Biochemist: The target is an endonuclease from unclassified Breznakia: MYYIYMIRCSDDSIYTGITNDIDKRMKEHYYKLKQAAKYTKTRDVVSLDALWTAENRSLASKLEYYLKKLSKQEKEVLIKDPLQLPCEEYEYQKDITLEKCLKKEA

The starting nanobody, numbered sequentially along its chain, is: EVQLVESGGGLVQAGGSLGLSCSASGLNVSTYTNGWYRQAPGKQREFVARIDIFGVTSYADTVKGRFTISRDNAKNTVYLQMNSLKPEDTAVYYCSSLFLLSIEYWGQGTLVTVSS

Structure prediction before any mutation:
Amino acid sequence: MYYIYMIRCSDDSIYTGITNDIDKRMKEHYYKLKQAAKYTKTRDVVSLDALWTAENRSLASKLEYYLKKLSKQEKEVLIKDPLQLPCEEYEYQKDITLEKCLKKEA
Amino acid sequence: EVQLVESGGGLVQAGGSLGLSCSASGLNVSTYTNGWYRQAPGKQREFVARIDIFGVTSYADTVKGRFTISRDNAKNTVYLQMNSLKPEDTAVYYCSSLFLLSIEYWGQGTLVTVSS
Repeated sequence: MYYIYMIRCSDDSIYTGITNDIDKRMKEHYYKLKQAAKYTKTRDVVSLDALWTAENRSLASKLEYYLKKLSKQEKEVLIKDPLQLPCEEYEYQKDITLEKCLKKEA
Repeated sequence: EVQLVESGGGLVQAGGSLGLSCSASGLNVSTYTNGWYRQAPGKQREFVARIDIFGVTSYADTVKGRFTISRDNAKNTVYLQMNSLKPEDTAVYYCSSLFLLSIEYWGQGTLVTVSS
């Protein structure tokens, strides 16, 4: 199972990525651990604005590629209503928040 | 401002072929679901073809096997190739672009007339 996420940074920018372990990945970005993306090492992570799951990495990469093509305004429209994605292969995860990811023990 | 502009309509004999184009400005066709609809005189607008954000196509039963929707992201253009045309295909053809399920844009339409 893979996660596709959009996180909001302190400069109001949106960073898109995929992971097989959302709790670990959010900690890496938030605490700026060695494995954090170059982009989030220089920006504070404010929130997890959208999260989906997909069966495998190939499906997750397809959605990631699509999301990275969106304008900032289009990303904001999707964040407002994430159920708009027209494909059943992706399941929206409304109950997983940045705070919950940071609180989880390994 | 978003604009969709159809072109390529005209008069064609039954059994012939015609290609329609929909040029977009103010949006990126690759992030929209793009569609073709048609309206014959005295009839309601009906679905013809659709290509989603992942490139999956869908067709009305009446056009399956004869019509092909495609998208050229570099030209920001959506196409409808119409083969084996019938007089029943005579209509004004409209292109549409739908962002997810909420924001939809329409072109002005292009007339296709198929003579017997």

Structural biologist: Every structure and binding outcome here is predicted from a modelled interface, not measured.

Biochemist: Assume T31I and F99L are introduced into the binder. Is binding predicted to drop?

Structural biologist: Yes, it's predicted to drop. In the starting binder, T31 in CDR1 makes a backbone hydrogen bond to target Y66 and lies against Y66, K69 and L70. F99 in CDR3 rests on target L70, E74 and V77. The mutant can't be placed reliably, so neither change can be singled out.

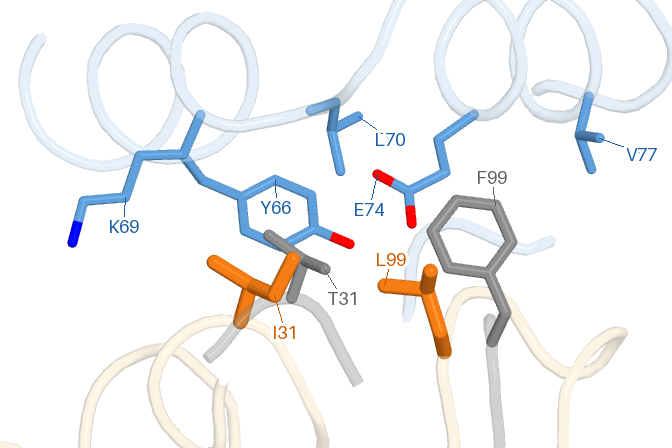
Binder changes T31I and F99L, old side chains gray and new orange, with target Y66, K69, L70, E74 and V77 in blue. The close-ups each come from a single predicted structure, whose polar contacts are dashed; the text goes by what most predictions agree on, which may be fewer bonds.

Biochemist: What do Y32R, F54L and S58E do to affinity?

Structural biologist: They sharply reduce predicted affinity. Beforehand, binder Y32 touches target E74, F54 in CDR2 nestles against target K62, C87 and Y90, and binder S58 has no stable partner. Losing two aromatic rings while adding two charges could be costly, but the new arrangement is too uncertain to interpret.

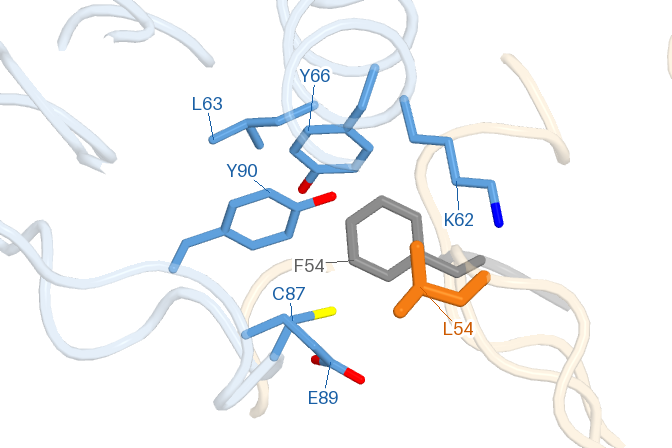
Binder change F54L with target K62, L63, Y66, C87, E89 and Y90.

Biochemist: Where does the mutant with F54L and L101F land relative to the best design so far?

Structural biologist: Below it in the predictions, so the starting design stays. Binder L101 lies against target Q84 and makes a backbone hydrogen bond to it. A ring might crowd that spot, or removing the binder's ring at 54 might matter; there's no dependable structure to decide between them.

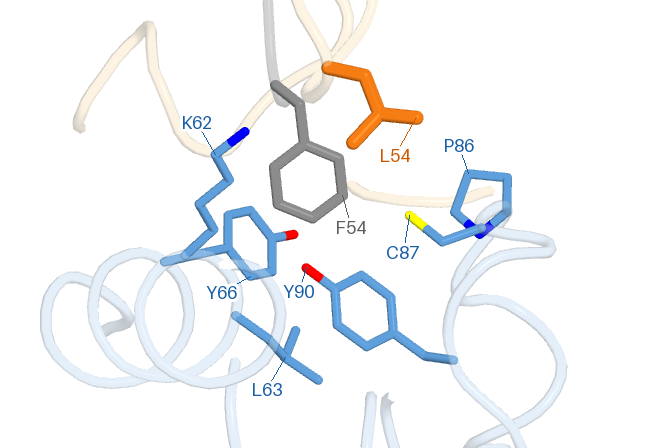
Binder change F54L with target K62, L63, Y66, P86, C87 and Y90.

Biochemist: How would T31K and L101R change the interaction?

Structural biologist: They're predicted to strengthen it, and both carry forward. Binder K31 keeps the backbone hydrogen bond to target Y66, adding a hydrogen bond to K69's backbone and a salt bridge with E74. Binder R101 stays against target Q84, but its hydrogen bond goes to L83's backbone. These long, positive side chains plausibly reach partners the old ones couldn't, outweighing the lost contacts of binder L100 and I103 with target L85 and V77, respectively.

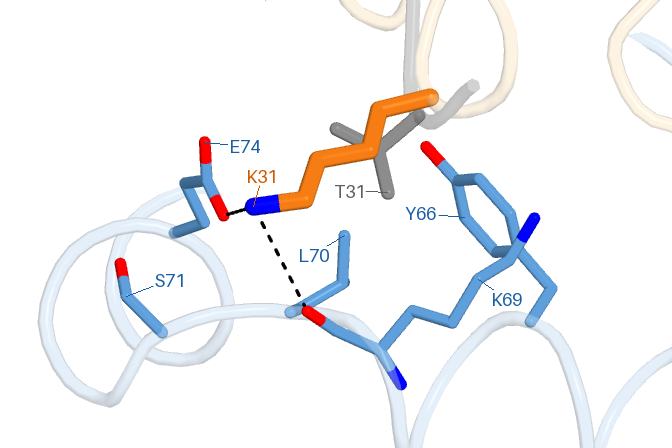
Binder change T31K with target Y66, K69, L70, S71 and E74.

Biochemist: Is the mutant with F54L and L98A better, worse or the same as the best design so far?

Structural biologist: Worse, by prediction. Binder L54 retains target K62, C87 and Y90 but loses L63, which phenylalanine reaches in this background. Binder position 98 has no consistent target contact either way, so any effect there is probably indirect. New contacts from binder I53 to target C87 and binder R101 to target P86 don't compensate.

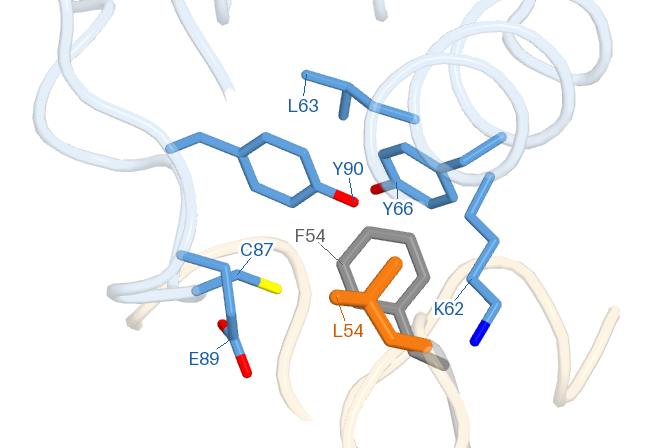
Binder change F54L beside target K62, L63, C87 and Y90.

Biochemist: Suppose Y32N and S102T go in. Is binding predicted to drop?

Structural biologist: No, it's predicted to rise, and both are kept. Binder position 32 now has no stable target contact with either side chain. Binder S102 hydrogen-bonds to target Q84, whereas threonine only grazes V77 and Q84. Binder I53 gains target C87, and binder S30's hydrogen bond to target K69 becomes a backbone one. These shifts don't clearly explain the gain.

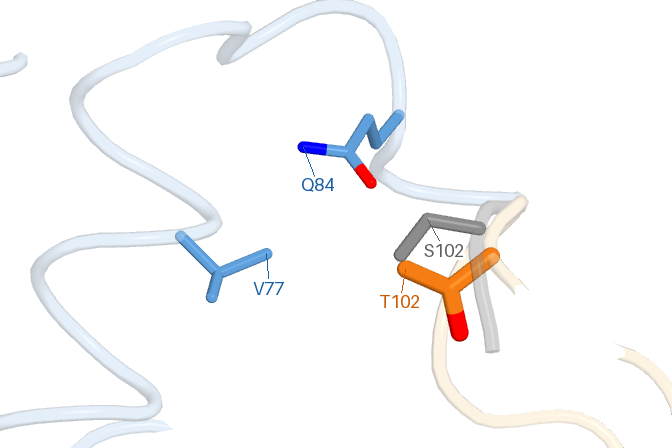
Binder change S102T with target V77 and Q84.

Biochemist: What do F54V and F99Y do to affinity?

Structural biologist: They're predicted to reduce it greatly. Binder V54 keeps target K62 and Y90 but loses L63 and C87. Binder F99 lies against target L70 and E74, while tyrosine just brushes E74. Valine may be too short, and the hydroxyl may suit that partly hydrophobic patch poorly. Binder I53 gains target L85 and P86, but binder D52 approaches the similarly negative target E89.

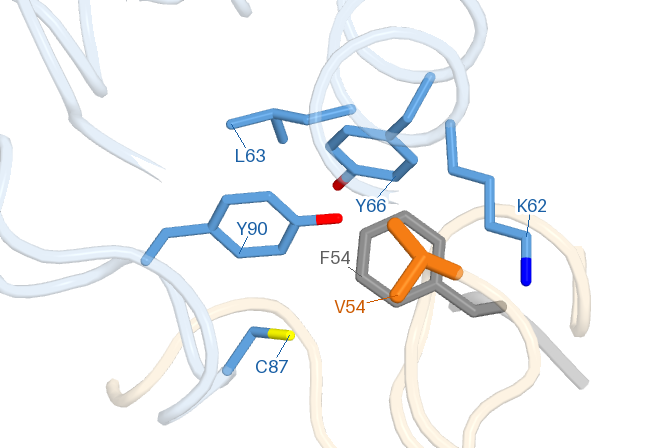
Binder change F54V with target K62, L63, Y66, C87 and Y90.

Biochemist: Where does the mutant with K31T and R101L land?

Structural biologist: Below the best design so far, as modelled. Binder T31 still contacts target Y66, K69 and L70, but loses the E74 salt bridge and the hydrogen bond to K69's backbone. Binder L101 gains a backbone-to-backbone hydrogen bond with target Q84 and touches P86. The result supports the positive pair without separating their contributions.

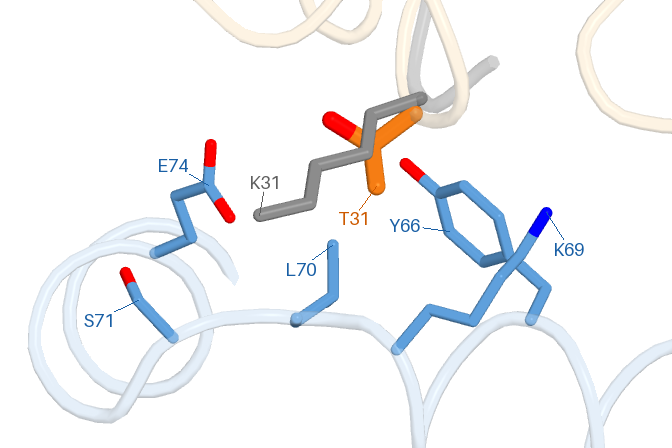
Binder change K31T with target Y66, K69, L70, S71 and E74.

Biochemist: How would F99Y and T102I change the interaction?

Structural biologist: They're expected to weaken it severely. Binder F99 normally covers target L70 and E74, while binder T102 only skims target V77 and Q84. The mutant has no trustworthy placement. A second large loss with tyrosine casts suspicion on binder position 99, though isoleucine may contribute.

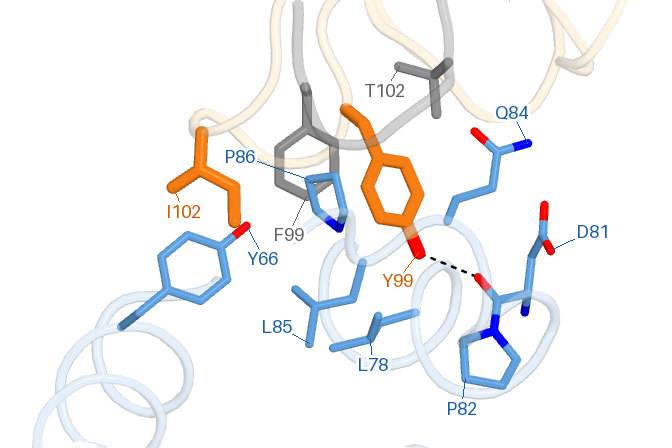
Binder changes F99Y and T102I with target Y66, L78, Q84, L85 and P86.

Biochemist: Is the mutant with F99W and L100N better, worse or the same?

Structural biologist: Far worse in predicted binding. Binder L100 rests against target L78 and Q84, and asparagine would put a polar amide where a hydrophobic group sits. Tryptophan may also be too bulky beside target L70 and E74. Both are inferences, since the new contacts are unresolved.

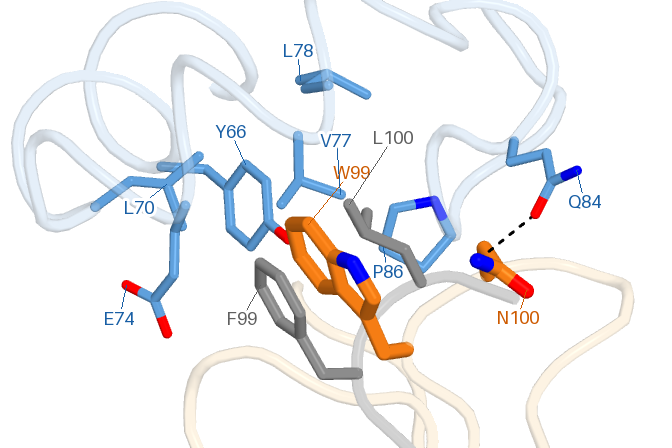
Binder changes F99W and L100N with target L70, E74, V77, L78 and Q84.

Biochemist: Assume F99I and L100F are introduced. Is binding predicted to drop?

Structural biologist: Yes, it's predicted to drop steeply. The binder still offers hydrophobic side chains to target L70 and L78, but with the ring moved along one position, and no convincing bound arrangement emerges. That suggests shape matters here as well as hydrophobicity.

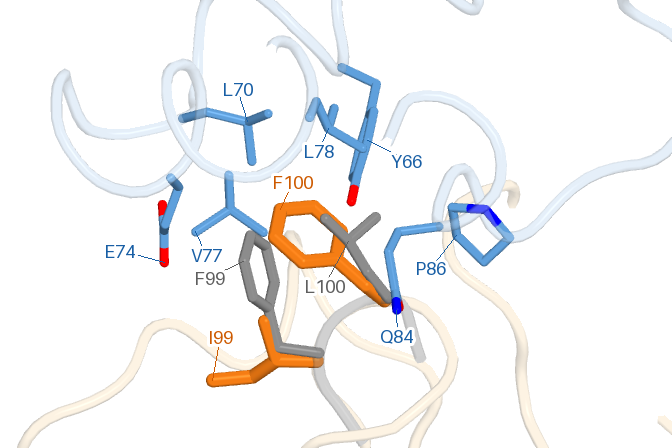
Binder changes F99I and L100F with target L70, E74, V77, L78 and Q84.

Biochemist: What do F54M and R101Y do to affinity?

Structural biologist: They reduce the computed affinity. Binder M54 reaches target K62, L63, C87 and Y90, just as phenylalanine does. Binder Y101 adds backbone hydrogen bonding with target Q84 and contact with P86, and binder T102 engages target Q84 more closely. The contacts don't explain the loss.

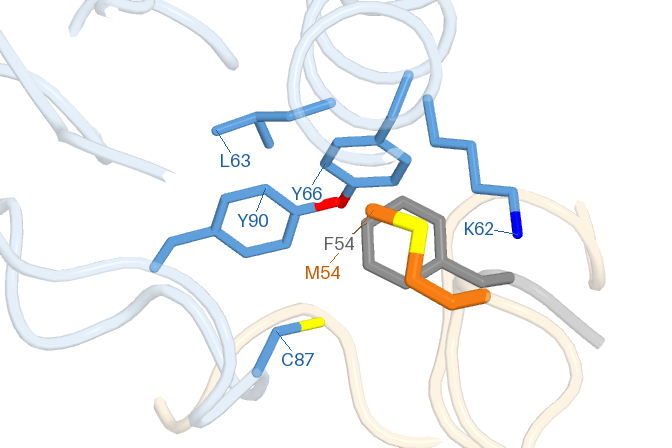
Binder change F54M with target K62, L63, Y66, C87 and Y90.

Biochemist: Where does the mutant with F54T and R101Q land?

Structural biologist: It's predicted to fall far below the best design so far. Binder Q101 touches target Q84 as arginine does, though without the charge. Binder T54 keeps target K62 and Y90 but loses L63 and C87. This echoes valine, suggesting that short, beta-branched side chains can't span this patch.

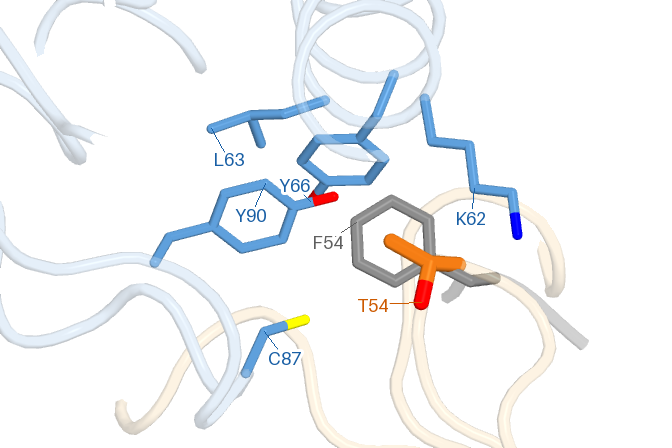
Binder change F54T with target K62, L63, Y66, C87 and Y90.

Biochemist: How would S30E and T33R change the interaction?

Structural biologist: They're predicted to weaken it. Binder position 30 trades its backbone hydrogen bond to target K69 for packing and a salt bridge with that lysine. Binder position 33 only grazes target P86 either way, and binder R101 gains a hydrogen bond to target L85's backbone. Perhaps the new charges don't repay the cost of shedding water.

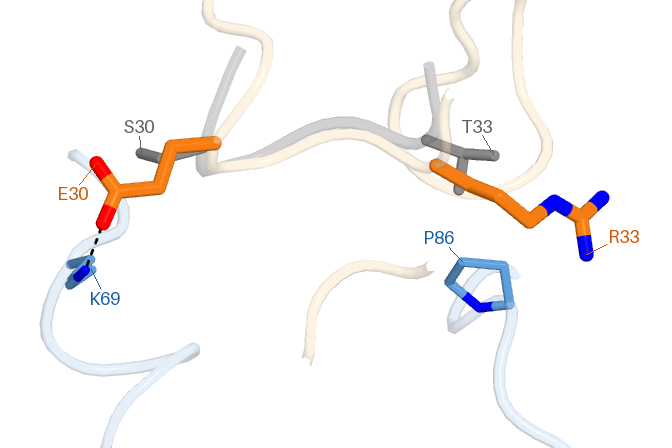
Binder changes S30E and T33R with target K69 and P86.

Biochemist: Is the mutant with K31T and V56G better, worse or the same?

Structural biologist: About the same by prediction, and it isn't adopted. Binder T31 again gives up the salt bridge to target E74 and the bond to K69's backbone, while binder position 56 has no lasting contact before or after. New hydrogen bonds, from binder R101 to target L85's backbone and binder T102 to target Q84, may compensate.

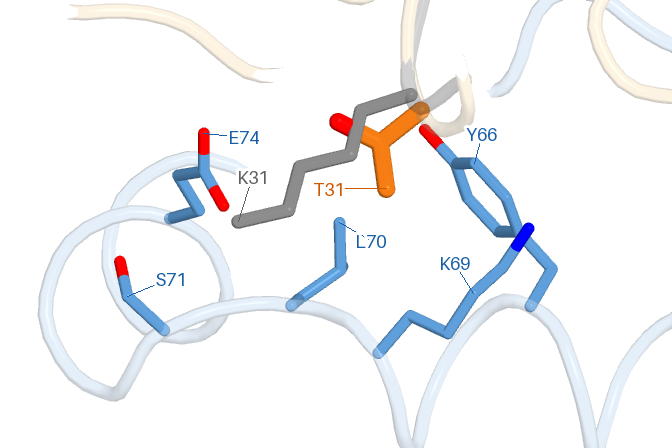
Binder change K31T beside target Y66, K69, L70 and E74.

Biochemist: Suppose K31T comes with I53V. Is binding predicted to drop?

Structural biologist: Yes, it's predicted to drop. Binder T31 makes the same trade, and the same hydrogen bonds appear at binder R101 and T102. However, binder I53 touches target Y66 and C87, whereas the shorter valine reaches only Y66. Comparison with the previous mutant suggests that isoleucine's extra carbon is useful.

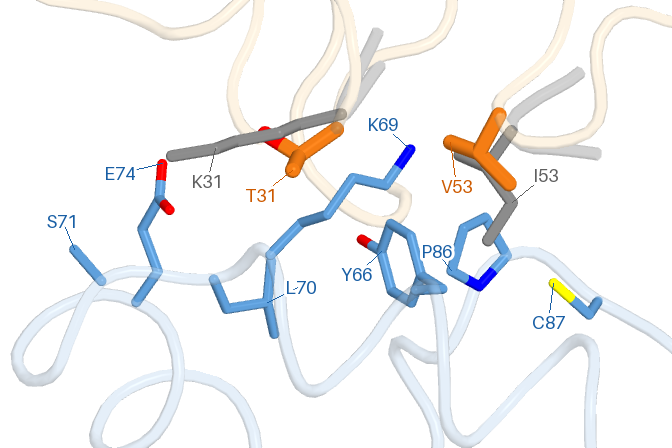
Binder changes K31T and I53V with target Y66, K69, E74, P86 and C87.

Biochemist: What do N28S, S30N and F54L do to affinity?

Structural biologist: They raise predicted affinity, and all three carry forward. Binder position 28 has no stable contact either way, and N30 preserves the backbone hydrogen bond to target K69. Binder L54 retains target K62, C87 and Y90 but loses L63. Binder I53 gains target P86, and binder R101 gains a backbone hydrogen bond to target Q84, although binder D52 nears target E89. Since F54L also appears in losing mutants, the benefit may depend on the accompanying residues.

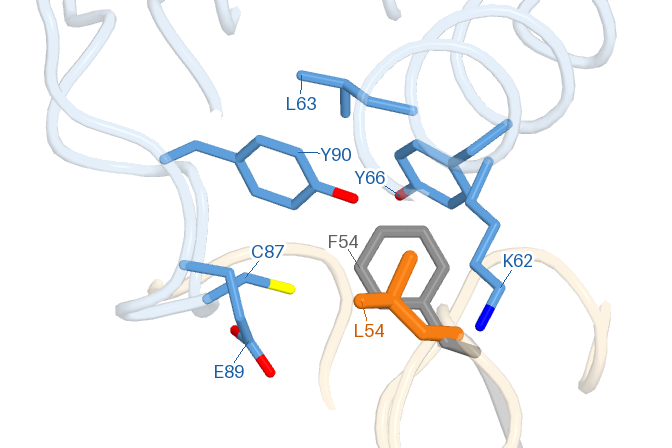
Binder change F54L among target K62, L63, Y66, C87, E89 and Y90.

Biochemist: Where does the mutant with L100G, R101I and T102I land?

Structural biologist: Far below the best design so far, as computed. Binder L100 now contacts target Y66, V77, L78 and Q84, and glycine removes that side chain entirely. Binder R101 hydrogen-bonds to target L83's backbone and to Q84, while binder T102 makes only glancing contact. The mutant's placement is uncertain, but lost packing and a floppier loop are plausible causes.

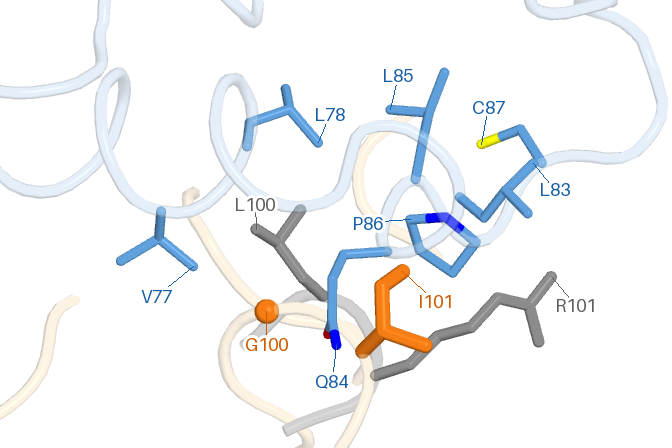
Binder changes L100G and R101I, laid onto the earlier design's pose, with target V77, L78, L83, Q84 and P86.

Biochemist: How would F99I and L100M change the interaction?

Structural biologist: They're predicted to weaken it greatly. The binder loses the ring facing target L70 and E74, and flexible methionine replaces the leucine against target Y66, V77, L78 and Q84. No reliable structure shows the consequences, but hydrophobicity alone again seems insufficient.

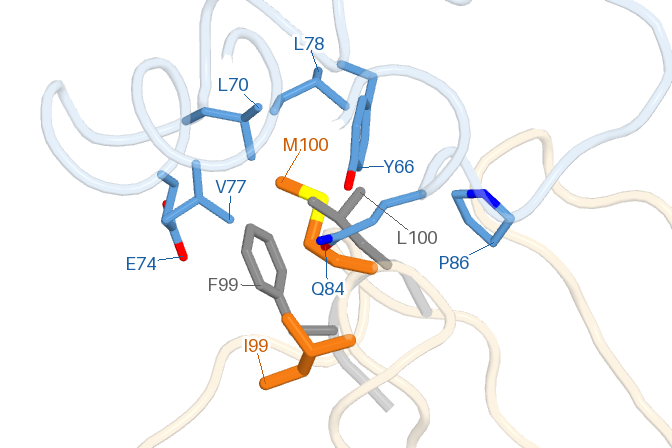
Binder changes F99I and L100M with target Y66, L70, E74, V77, L78 and Q84.

Biochemist: Which design is best overall?

Structural biologist: The one carrying N28S, S30N, T31K, Y32N, F54L, L101R and S102T: EVQLVESGGGLVQAGGSLGLSCSASGLSVNKNTNGWYRQAPGKQREFVARIDILGVTSYADTVKGRFTISRDNAKNTVYLQMNSLKPEDTAVYYCSSLFLRTIEYWGQGTLVTVSS

Its predicted binding is far better than the starting design's, with moderate confidence in the interface.

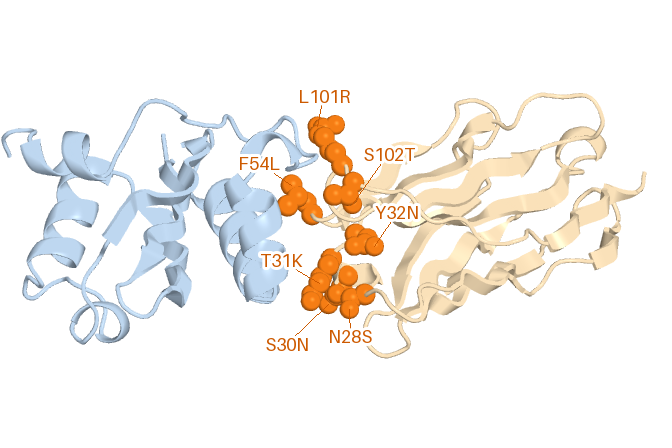
The whole final complex, target pale blue and binder pale orange, with side chains that differ from the start as orange spheres.

Biochemist: What does this target want from a binder?

Structural biologist: The changes come in groups, so individual preferences are inferences. In CDR3, the predictions favor binder F99 against target L70 and E74, and binder L100 against target Y66, V77, L78 and Q84. Arginine at binder 101 adds hydrogen bonds along the target's L83 and Q84.

In CDR1, they favor backbone hydrogen bonds from binder positions 30 and 31 to target K69 and Y66. Lysine at binder 31 pairs with target E74, although threonine holds level in one combination. In CDR2, they favor isoleucine at 53 against target Y66, P86 and C87, and leucine or phenylalanine at binder 54, depending on context, to span target K62, C87 and Y90.

The predictions argue against short, beta-branched residues at binder 54, and against assuming that any added salt bridge helps. Above all, they favor leaving binder F99 and L100 alone: every mutant that replaces either is predicted to bind worse, usually far worse.